The starting design is a 65-residue minibinder of four helices, set against an archaeal Toprim domain-containing protein. All structures and binding effects described here are computed rather than measured.

Target sequence: MKCFIALVKILNPSTFPLRIIIERDVNMNRKKNLSTMEERFFLAARAIKDSITRNLPINEGGSNCPILVEGINDVKCLRVLGFSGIIETVNRGWDRPRMIAYLYETYGSELAIDGLPRIILLMDWDRTGEILQKSFTNQLNSMDVKIDQNLRNILAKQLNFECKTVESIIGFSDSLLKALSQI

Starting design: DPLEKDDETFRRLFRLFRKVGRKRLGAPEKELNSPEFARFFAKLFYALSGEELTRFARRIEEAAQ

Computed backbone of the complex, before any changes:
């Protein structure tokens, strides 16, 4: 944190109040039984942190695992959560066969260097997202492209009461990031 | 002339921003590669207007040279 603030001061000392960046947070509405919520957010945060590491390039200590999401707002959400590696979008103007061929040609059929599936598949967990997740799972499996559904399964399970979409996680990002800092 | 806030721009600027931290401040790789560092950069990137981002990007690019 100290390094980030120093960098912003060097690069842009008077343009943007640093307080806005560090402290600009939306508090969640409090629920009864806060310990149960904290347990769910801890599990979600752990899955996010593990996936952030998997998403990093190999030379940065990761496994170079891309994350496939629906659209640009999902990318923005993941960036705010701390993902900095490759994020691919379904909604890019390509037909499905082109998208499947691209994923196969780019990522291949091998496991990632950590021994786990290479592509992290993260469609929304509403009705439309479930259809997309299943469809992409079936098509990628038919090409022997290895997919990791663990992040989506954990997020869908642990955050089901709060949201049904990846982009909606941004409303809880500070609570998740607080849990992430405890890991 | 203003930069688009697309993801290619995000990744390019973030890489350069970390380069400046490494070269100018001697920041440890553990901090530069942390989720927290990426998260704060993302908050800044999306909070700036296109004109503000363009000015910030030029300063990053100059400092990274």
């Amino acid at each position: 944190m100290k390094c980030f603030i120093a960098l912003v001061k060097i690069l842009n000392p008077s343009t943007f109040p640093l307080r806005i960046i560090i402290e600009r947070d939306v508090n969640m509405n409090r629920k009864k039984n806060l310990s149960t919520m904290e347990e769910r957010f801890f599990l979600a945060a752990r899955a996010i942190k593990d996936s952030i590491t998997r998403n990093l390039p190999i030379n940065e200590g990761g496994s170079n695992c891309p994350i496939l999401v629906e659209g640009i707002n999902d990318v923005k959400c993941l960036r705010v959560l701390g993902f900095s590696g490759i994020i691919e979008t379904v909604n890019r103007g390509w037909d499905r066969p082109r998208m499947i061929a691209y994923l196969y040609e780019t990522y291949g059929s091998e496991l990632a260097i950590d021994g786990l599936p290479r592509i992290i598949l993260l469609m929304d967990w509403d009705r439309t997202g479930e259809i997309l997740q299943k469809s992409f799972t079936n098509q990628l499996n038919s090409m022997d492209v290895k997919i990791d559904q663990n992040l989506r399964n954990i997020l869908a399970k642990q955050l089901n009461f709060e949201c049904k979409t990846v982009e909606s996680i941004i409303g809880f990002s500070d609570s998740l990031l607080k849990a992430l800092s405890q890991i | 002339d203003p930069l688009e806030k697309d993801d290619e721009t995000f990744r390019r600027l973030f890489r350069l921003f970390r380069k400046v931290g490494r070269k100018r401040l001697g920041a440890p790789e553990k901090e530069l590669n942390s989720p927290e560092f990426a998260r704060f950069f993302a908050k800044l990137f999306y909070a700036l207007s296109g004109e503000e981002l363009t000015r910030f990007a030029r300063r990053i690019e100059e400092a990274a040279q």

Helices 1 and 3 of the binder form most of the interface. Its F17, V20, L25 and F37 cover a hydrophobic patch on the target's first helix, which includes F4, L7, I10 and L11. Binder F10, F14 and A38 lie along the target stretch from R79 to S84. Salt bridges join binder D7 to target R79 and binder R18 to target E60. Each mutant is made from the running best, initially this design, and compared with it.

With D7E and N33D, the modelled complex seems far more loosely bound. Before the edits, binder D7 touches target V75 and pairs with R79, while binder N33 rests against target E60. The mutant cannot be placed reliably, so its contacts are unknown, though a new carboxylate beside E60 could be repelled.

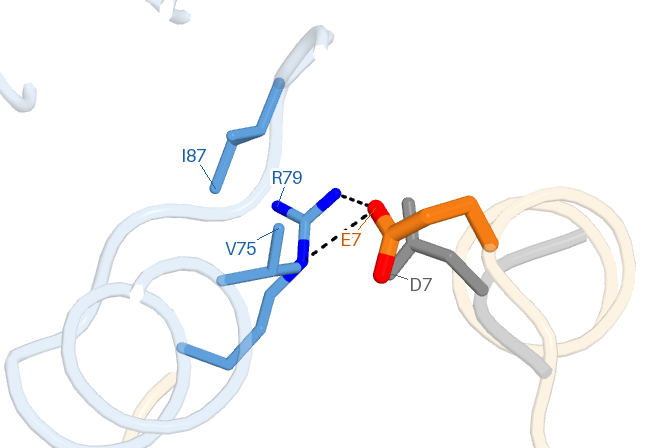
D7E near target V75, R79 and I87, with the old side chain in gray, the new one in orange and target residues in blue. In every panel, a dashed line is a polar contact in that particular model; the discussion ignores those that don't recur across predictions.

If F56L is made, the binder is predicted to bind the target far better. The phenylalanine in helix 4 leans on target L11, whereas the smaller leucine only grazes it. The contacts do not explain so large a gain. This mutant becomes the running best.

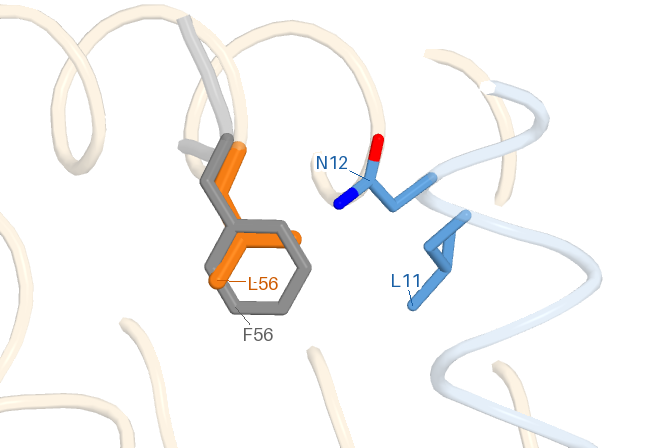
F56L beside target L11 and N12.

Edited by A63F, the binder is expected to bind more strongly. Alanine, near the end of helix 4, hardly reaches target L11, but the phenyl ring lies against both I10 and L11. Covering more of this hydrophobic patch probably outweighs the contacts that helix 3 loses with target V80 and I21. A63F is carried forward.

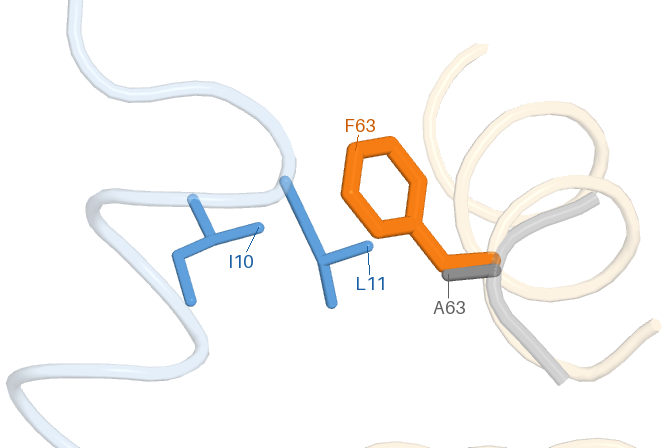
A63F beside target I10 and L11.

In the L32K mutant, the predicted interaction is weakened. Leucine in helix 2 just brushes target C3, and lysine finds no lasting partner. Nearby, binder A27 leaves C3 and binder E31 loses its hydrogen bond to the backbone of target M1, suggesting that the charged side chain unsettles this corner. The edit is dropped.

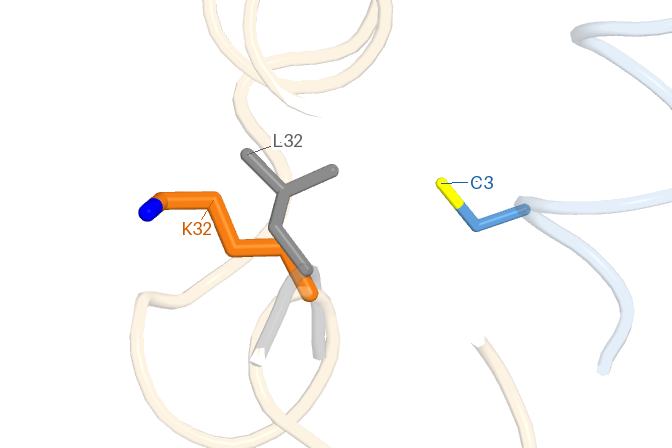
L32K near target C3.

For predicted binding, F14I together with F40N is beneficial. Isoleucine keeps the contact with target S84, while position 40 in helix 3 trades target M1 and I21 for I22 and stays on F4. Binder F10 now also meets S84, binder R18 hydrogen-bonds to it, and binder F41 settles on F4. Smaller side chains may let their neighbours sit closer, but neither edit can be credited alone. Both join the running best.

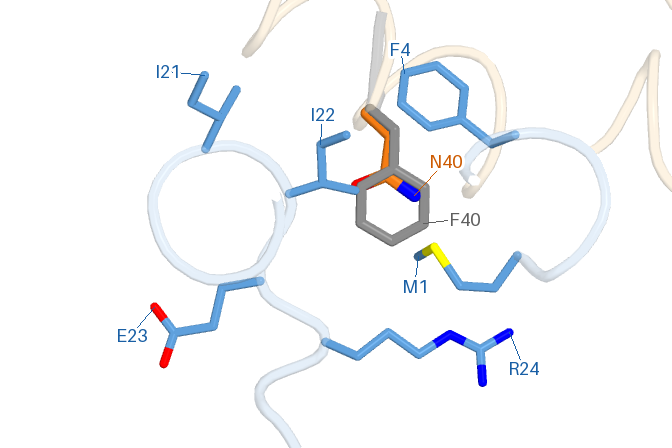
F40N among target M1, F4, I21, I22, E23 and R24.

As a mutant of the running best, F17I is predicted to be about as effective a binder. The ring in helix 1 spans target F4, L7 and L11, whereas isoleucine reaches only L11. A smaller hydrophobic side chain apparently suffices, but it offers no clear advantage, so F17 stays.

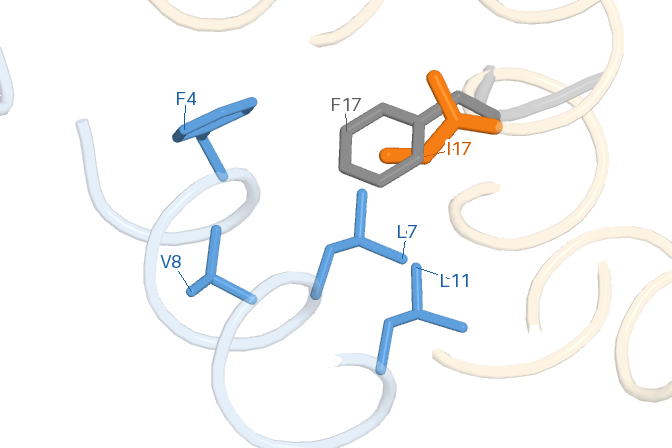
F17I facing target F4, L7, V8 and L11.

With L56F, the modelled complex seems about as tightly bound. By now the binder's leucine sits against target L11. Restoring phenylalanine keeps that contact and adds target F16, while binder L44 leaves target F4. Since the opposite edit helped greatly earlier, the preference here probably depends on the edits made in between. The running best keeps leucine.

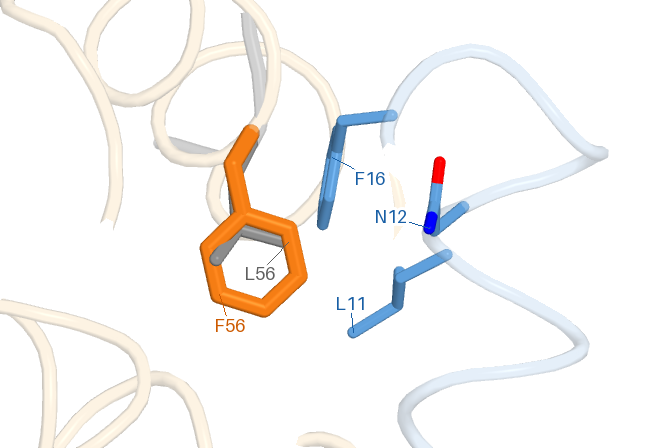
L56F beside target L11, N12 and F16.

If R15K and K43F are made, the binder is expected to bind worse. Binder R15 only skims target E60, and binder K43 does the same with target I21 and L177. Neither replacement holds a stable contact. Such marginal changes do not clearly account for the decline or show which edit causes it, and neither is kept.

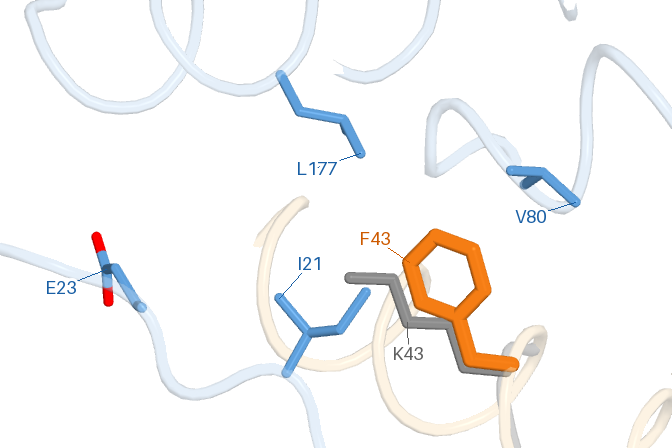
K43F near target I21, E23, V80 and L177.

Edited by D7E alone, the binder is predicted to bind less strongly. Glutamate retains both the contact with target V75 and the salt bridge to R79, but it is longer by a methylene group. That length may nudge the binder: its F41 and Y46 lose target F4 and V80, respectively, although new contacts form with target I86 and E23. Aspartate stays.

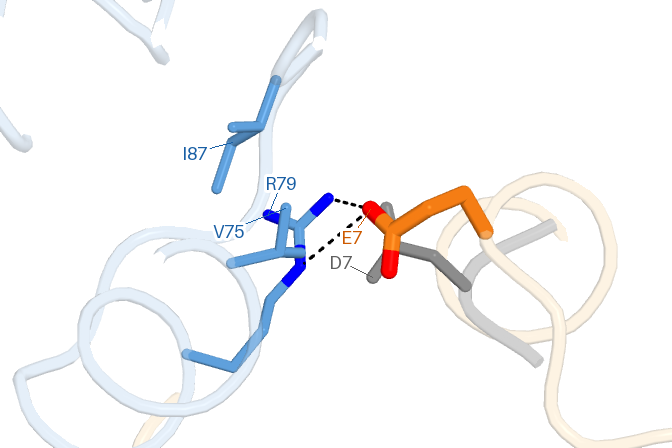
D7E beside target V75, R79 and I87.

In the A38Y mutant, the computed interaction is greatly weakened. Alanine in helix 3 fits against target G82. Tyrosine also reaches target L56 and S84 and hydrogen-bonds to E60, yet binder F10 and R18 lose their hold on S84, and binder Y46 leaves target V80. Glycine allows a very close approach, so the large ring probably acts as a wedge despite its added contacts. The edit is discarded.

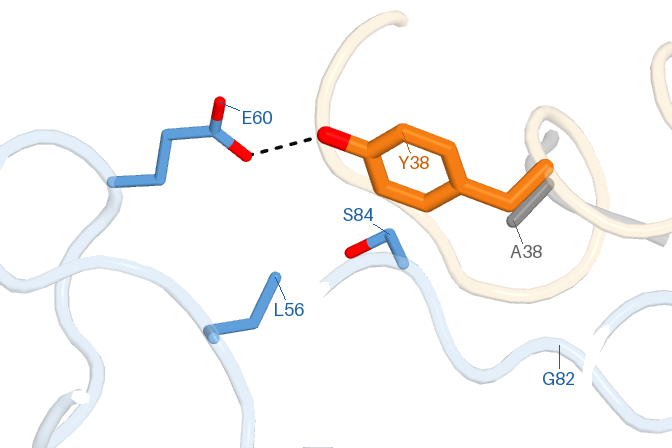
A38Y among target L56, E60, G82 and S84.

For predicted binding, F10R is very harmful. The phenylalanine in helix 1 lies against target R79 and S84, and the mutant yields no dependable arrangement of the complex. Replacing the ring plausibly removes useful packing while bringing a positive charge up to R79. The binder keeps F10.

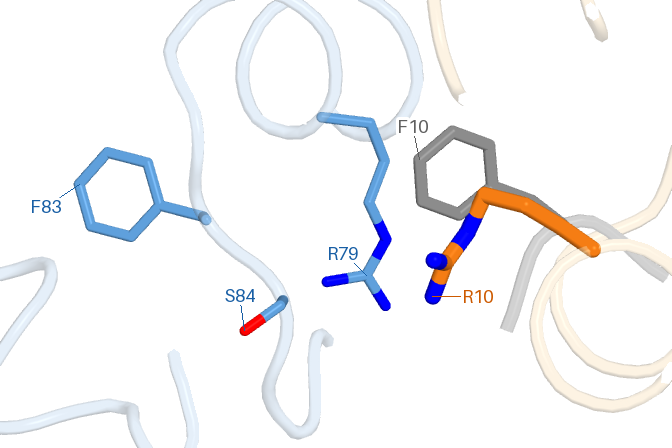
F10R near target R79, F83 and S84.

The mutant carrying D7Y and R18Q is predicted to be a much weaker binder than the running best. Tyrosine gives up the salt bridge to target R79 and moves onto G85 and I86. Glutamine loses the arginine's links to target E60 and S84. Binder R11 takes over those partners, but binder N33 comes away from E60. Removing both original charge pairs probably shifts the binder, and neither edit is retained.

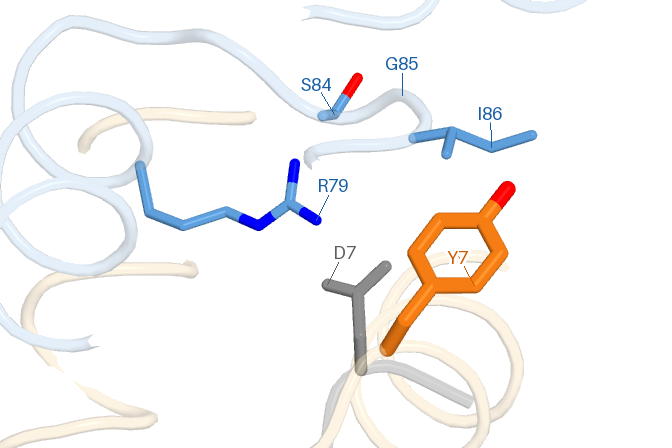
D7Y near target R79, S84, G85 and I86, with the old binder overlaid on the new pose.

With A38L and F63W, the modelled complex seems much more loosely bound. Tryptophan covers target I10 and L11, as phenylalanine does. Leucine spreads from target G82 onto F83 and S84, while binder F10 loses S84 and binder R18 loses its salt bridge to target E60. The resemblance to A38Y suggests crowding at position 38, though tryptophan may contribute. The running best is unchanged.

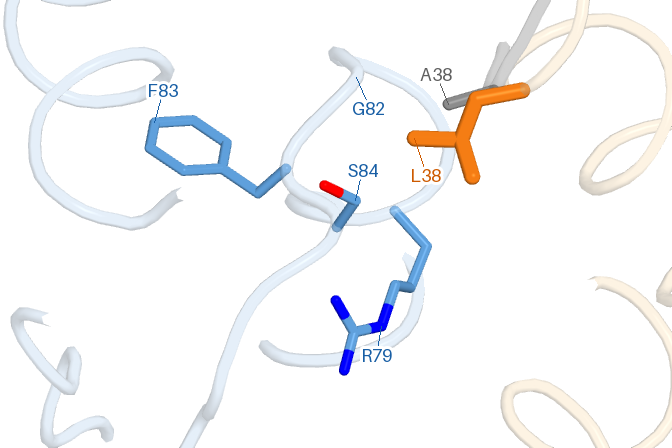
A38L beside target R79, G82, F83 and S84.

If I14V and A38P are made, the binder is expected to bind far worse. The shorter valine scarcely reaches target S84, while proline touches S84 as well as G82, and binder F10 again loses S84. Proline lacks a backbone amide hydrogen and may distort helix 3, but its effect cannot be separated from that of valine. Both edits are set aside.

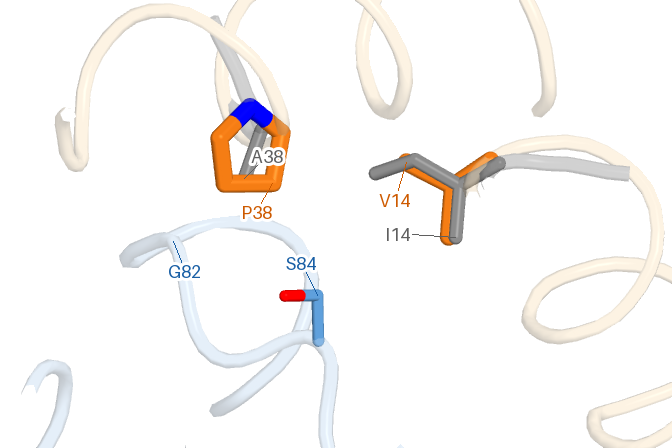
A38P and I14V beside target G82 and S84.

Edited by A38R, the binder is predicted to bind far less strongly. No trustworthy placement emerges to show what replaces the alanine's contact with target G82. A long, charged side chain probably cannot fit there, which agrees with the other substitutions at this position. Alanine remains.

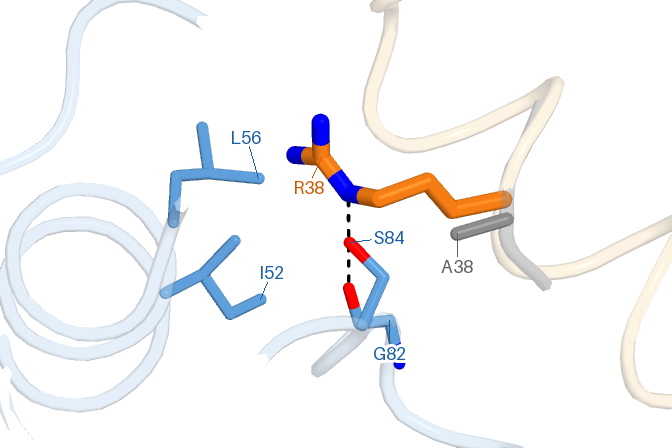
A38R near target I52, L56, G82 and S84.

In the V20W mutant, the predicted interaction is weakened. Valine in helix 1 rests on target L7 and L11, whereas tryptophan keeps L7 and exchanges L11 for I10. Both side chains are hydrophobic, so the bulky indole may simply match the shape of this spot less well. V20 is retained.

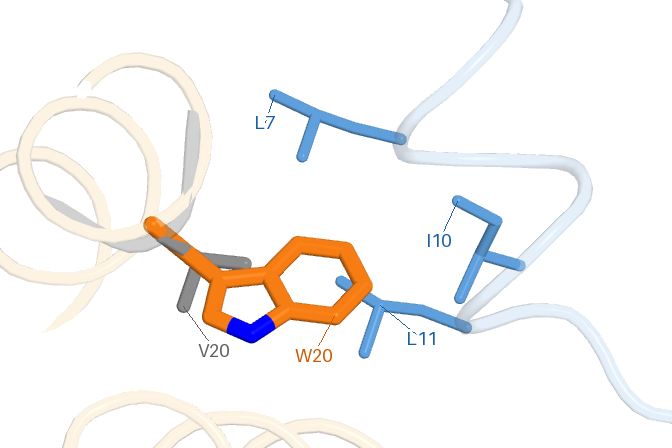
V20W facing target L7, I10 and L11.

For predicted binding, F17Y is essentially inconsequential. Tyrosine meets target F4, L7 and L11 just as phenylalanine does, and its hydroxyl gains no hydrogen bond to the target. Taken with F17I, this suggests that position 17 accepts several shapes of largely nonpolar side chain. The running best keeps phenylalanine.

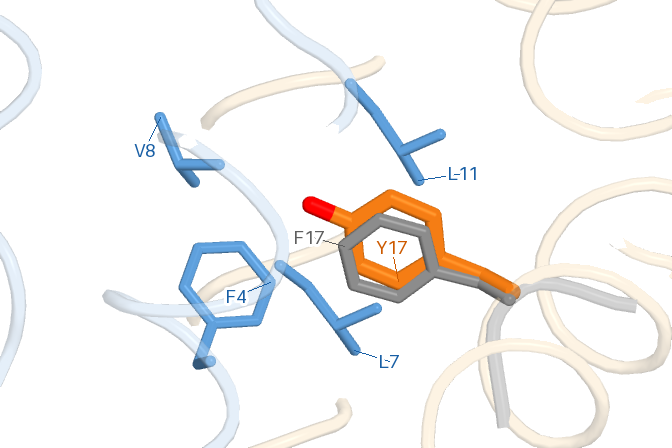
F17Y facing target F4, L7, V8 and L11.

The mutant with N33D and N40E is computed to be a weaker binder than the running best. Binder N33 hydrogen-bonds to the backbone of target E60. Aspartate stays in contact but loses that bond and sets a negative charge near the glutamate, a likely penalty. At position 40, glutamate keeps target F4 and swaps I22 for M1. Either edit may contribute, and neither is adopted.

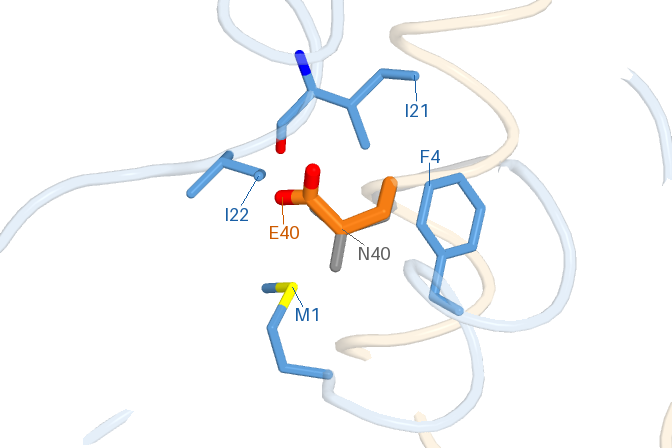
N40E among target M1, F4, I21 and I22.

The best design overall carries F14I, F40N, F56L and A63F. It is predicted to bind far better than the starting design, and its interface is modelled with confidence.

Final design: DPLEKDDETFRRLIRLFRKVGRKRLGAPEKELNSPEFARNFAKLFYALSGEELTRLARRIEEFAQ

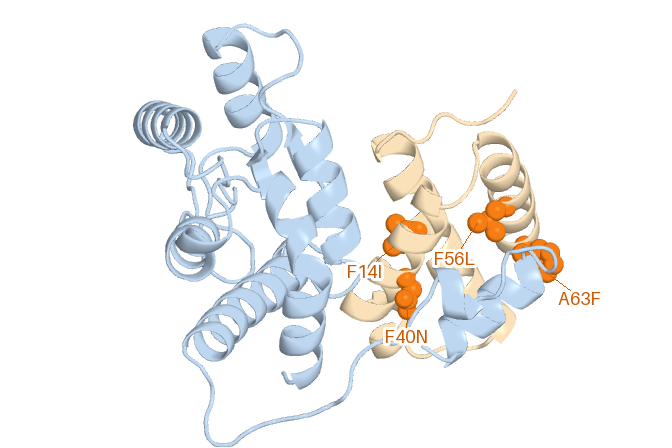
The whole final complex, with the target in pale blue, the binder in pale orange and side chains that differ from the start as orange spheres.

Against this target, the predictions favor hydrophobic cover for the helix bearing F4, L7, I10 and L11. Binder F17, V20, L25 and F37 supply it, and phenylalanine at position 63 usefully extends it. Binder position 17 also accepts isoleucine or tyrosine, while position 20 prefers valine to tryptophan. At binder position 56, leucine is much better than phenylalanine in the starting design, but the two are comparable once the other edits are present.

Along target R79 to S84, the predictions favor a close fit, with alanine at binder position 38 against target G82 and phenylalanine at position 10 against target R79 and S84. Isoleucine at 14 and asparagine at 40 are favored as a pair over the original rings. The preferred polar contacts are a short aspartate at 7 for target R79, arginine at 18 for target E60 and S84, and a neutral asparagine at 33 for the backbone of E60.

The computed outcomes argue against bulk or proline at binder position 38, positive charge at 10 or 32, acidic residues at 33 and 40 together, and removal of the salt bridges at 7 and 18. They also caution against adding contacts at one position when its neighbours lose theirs in return.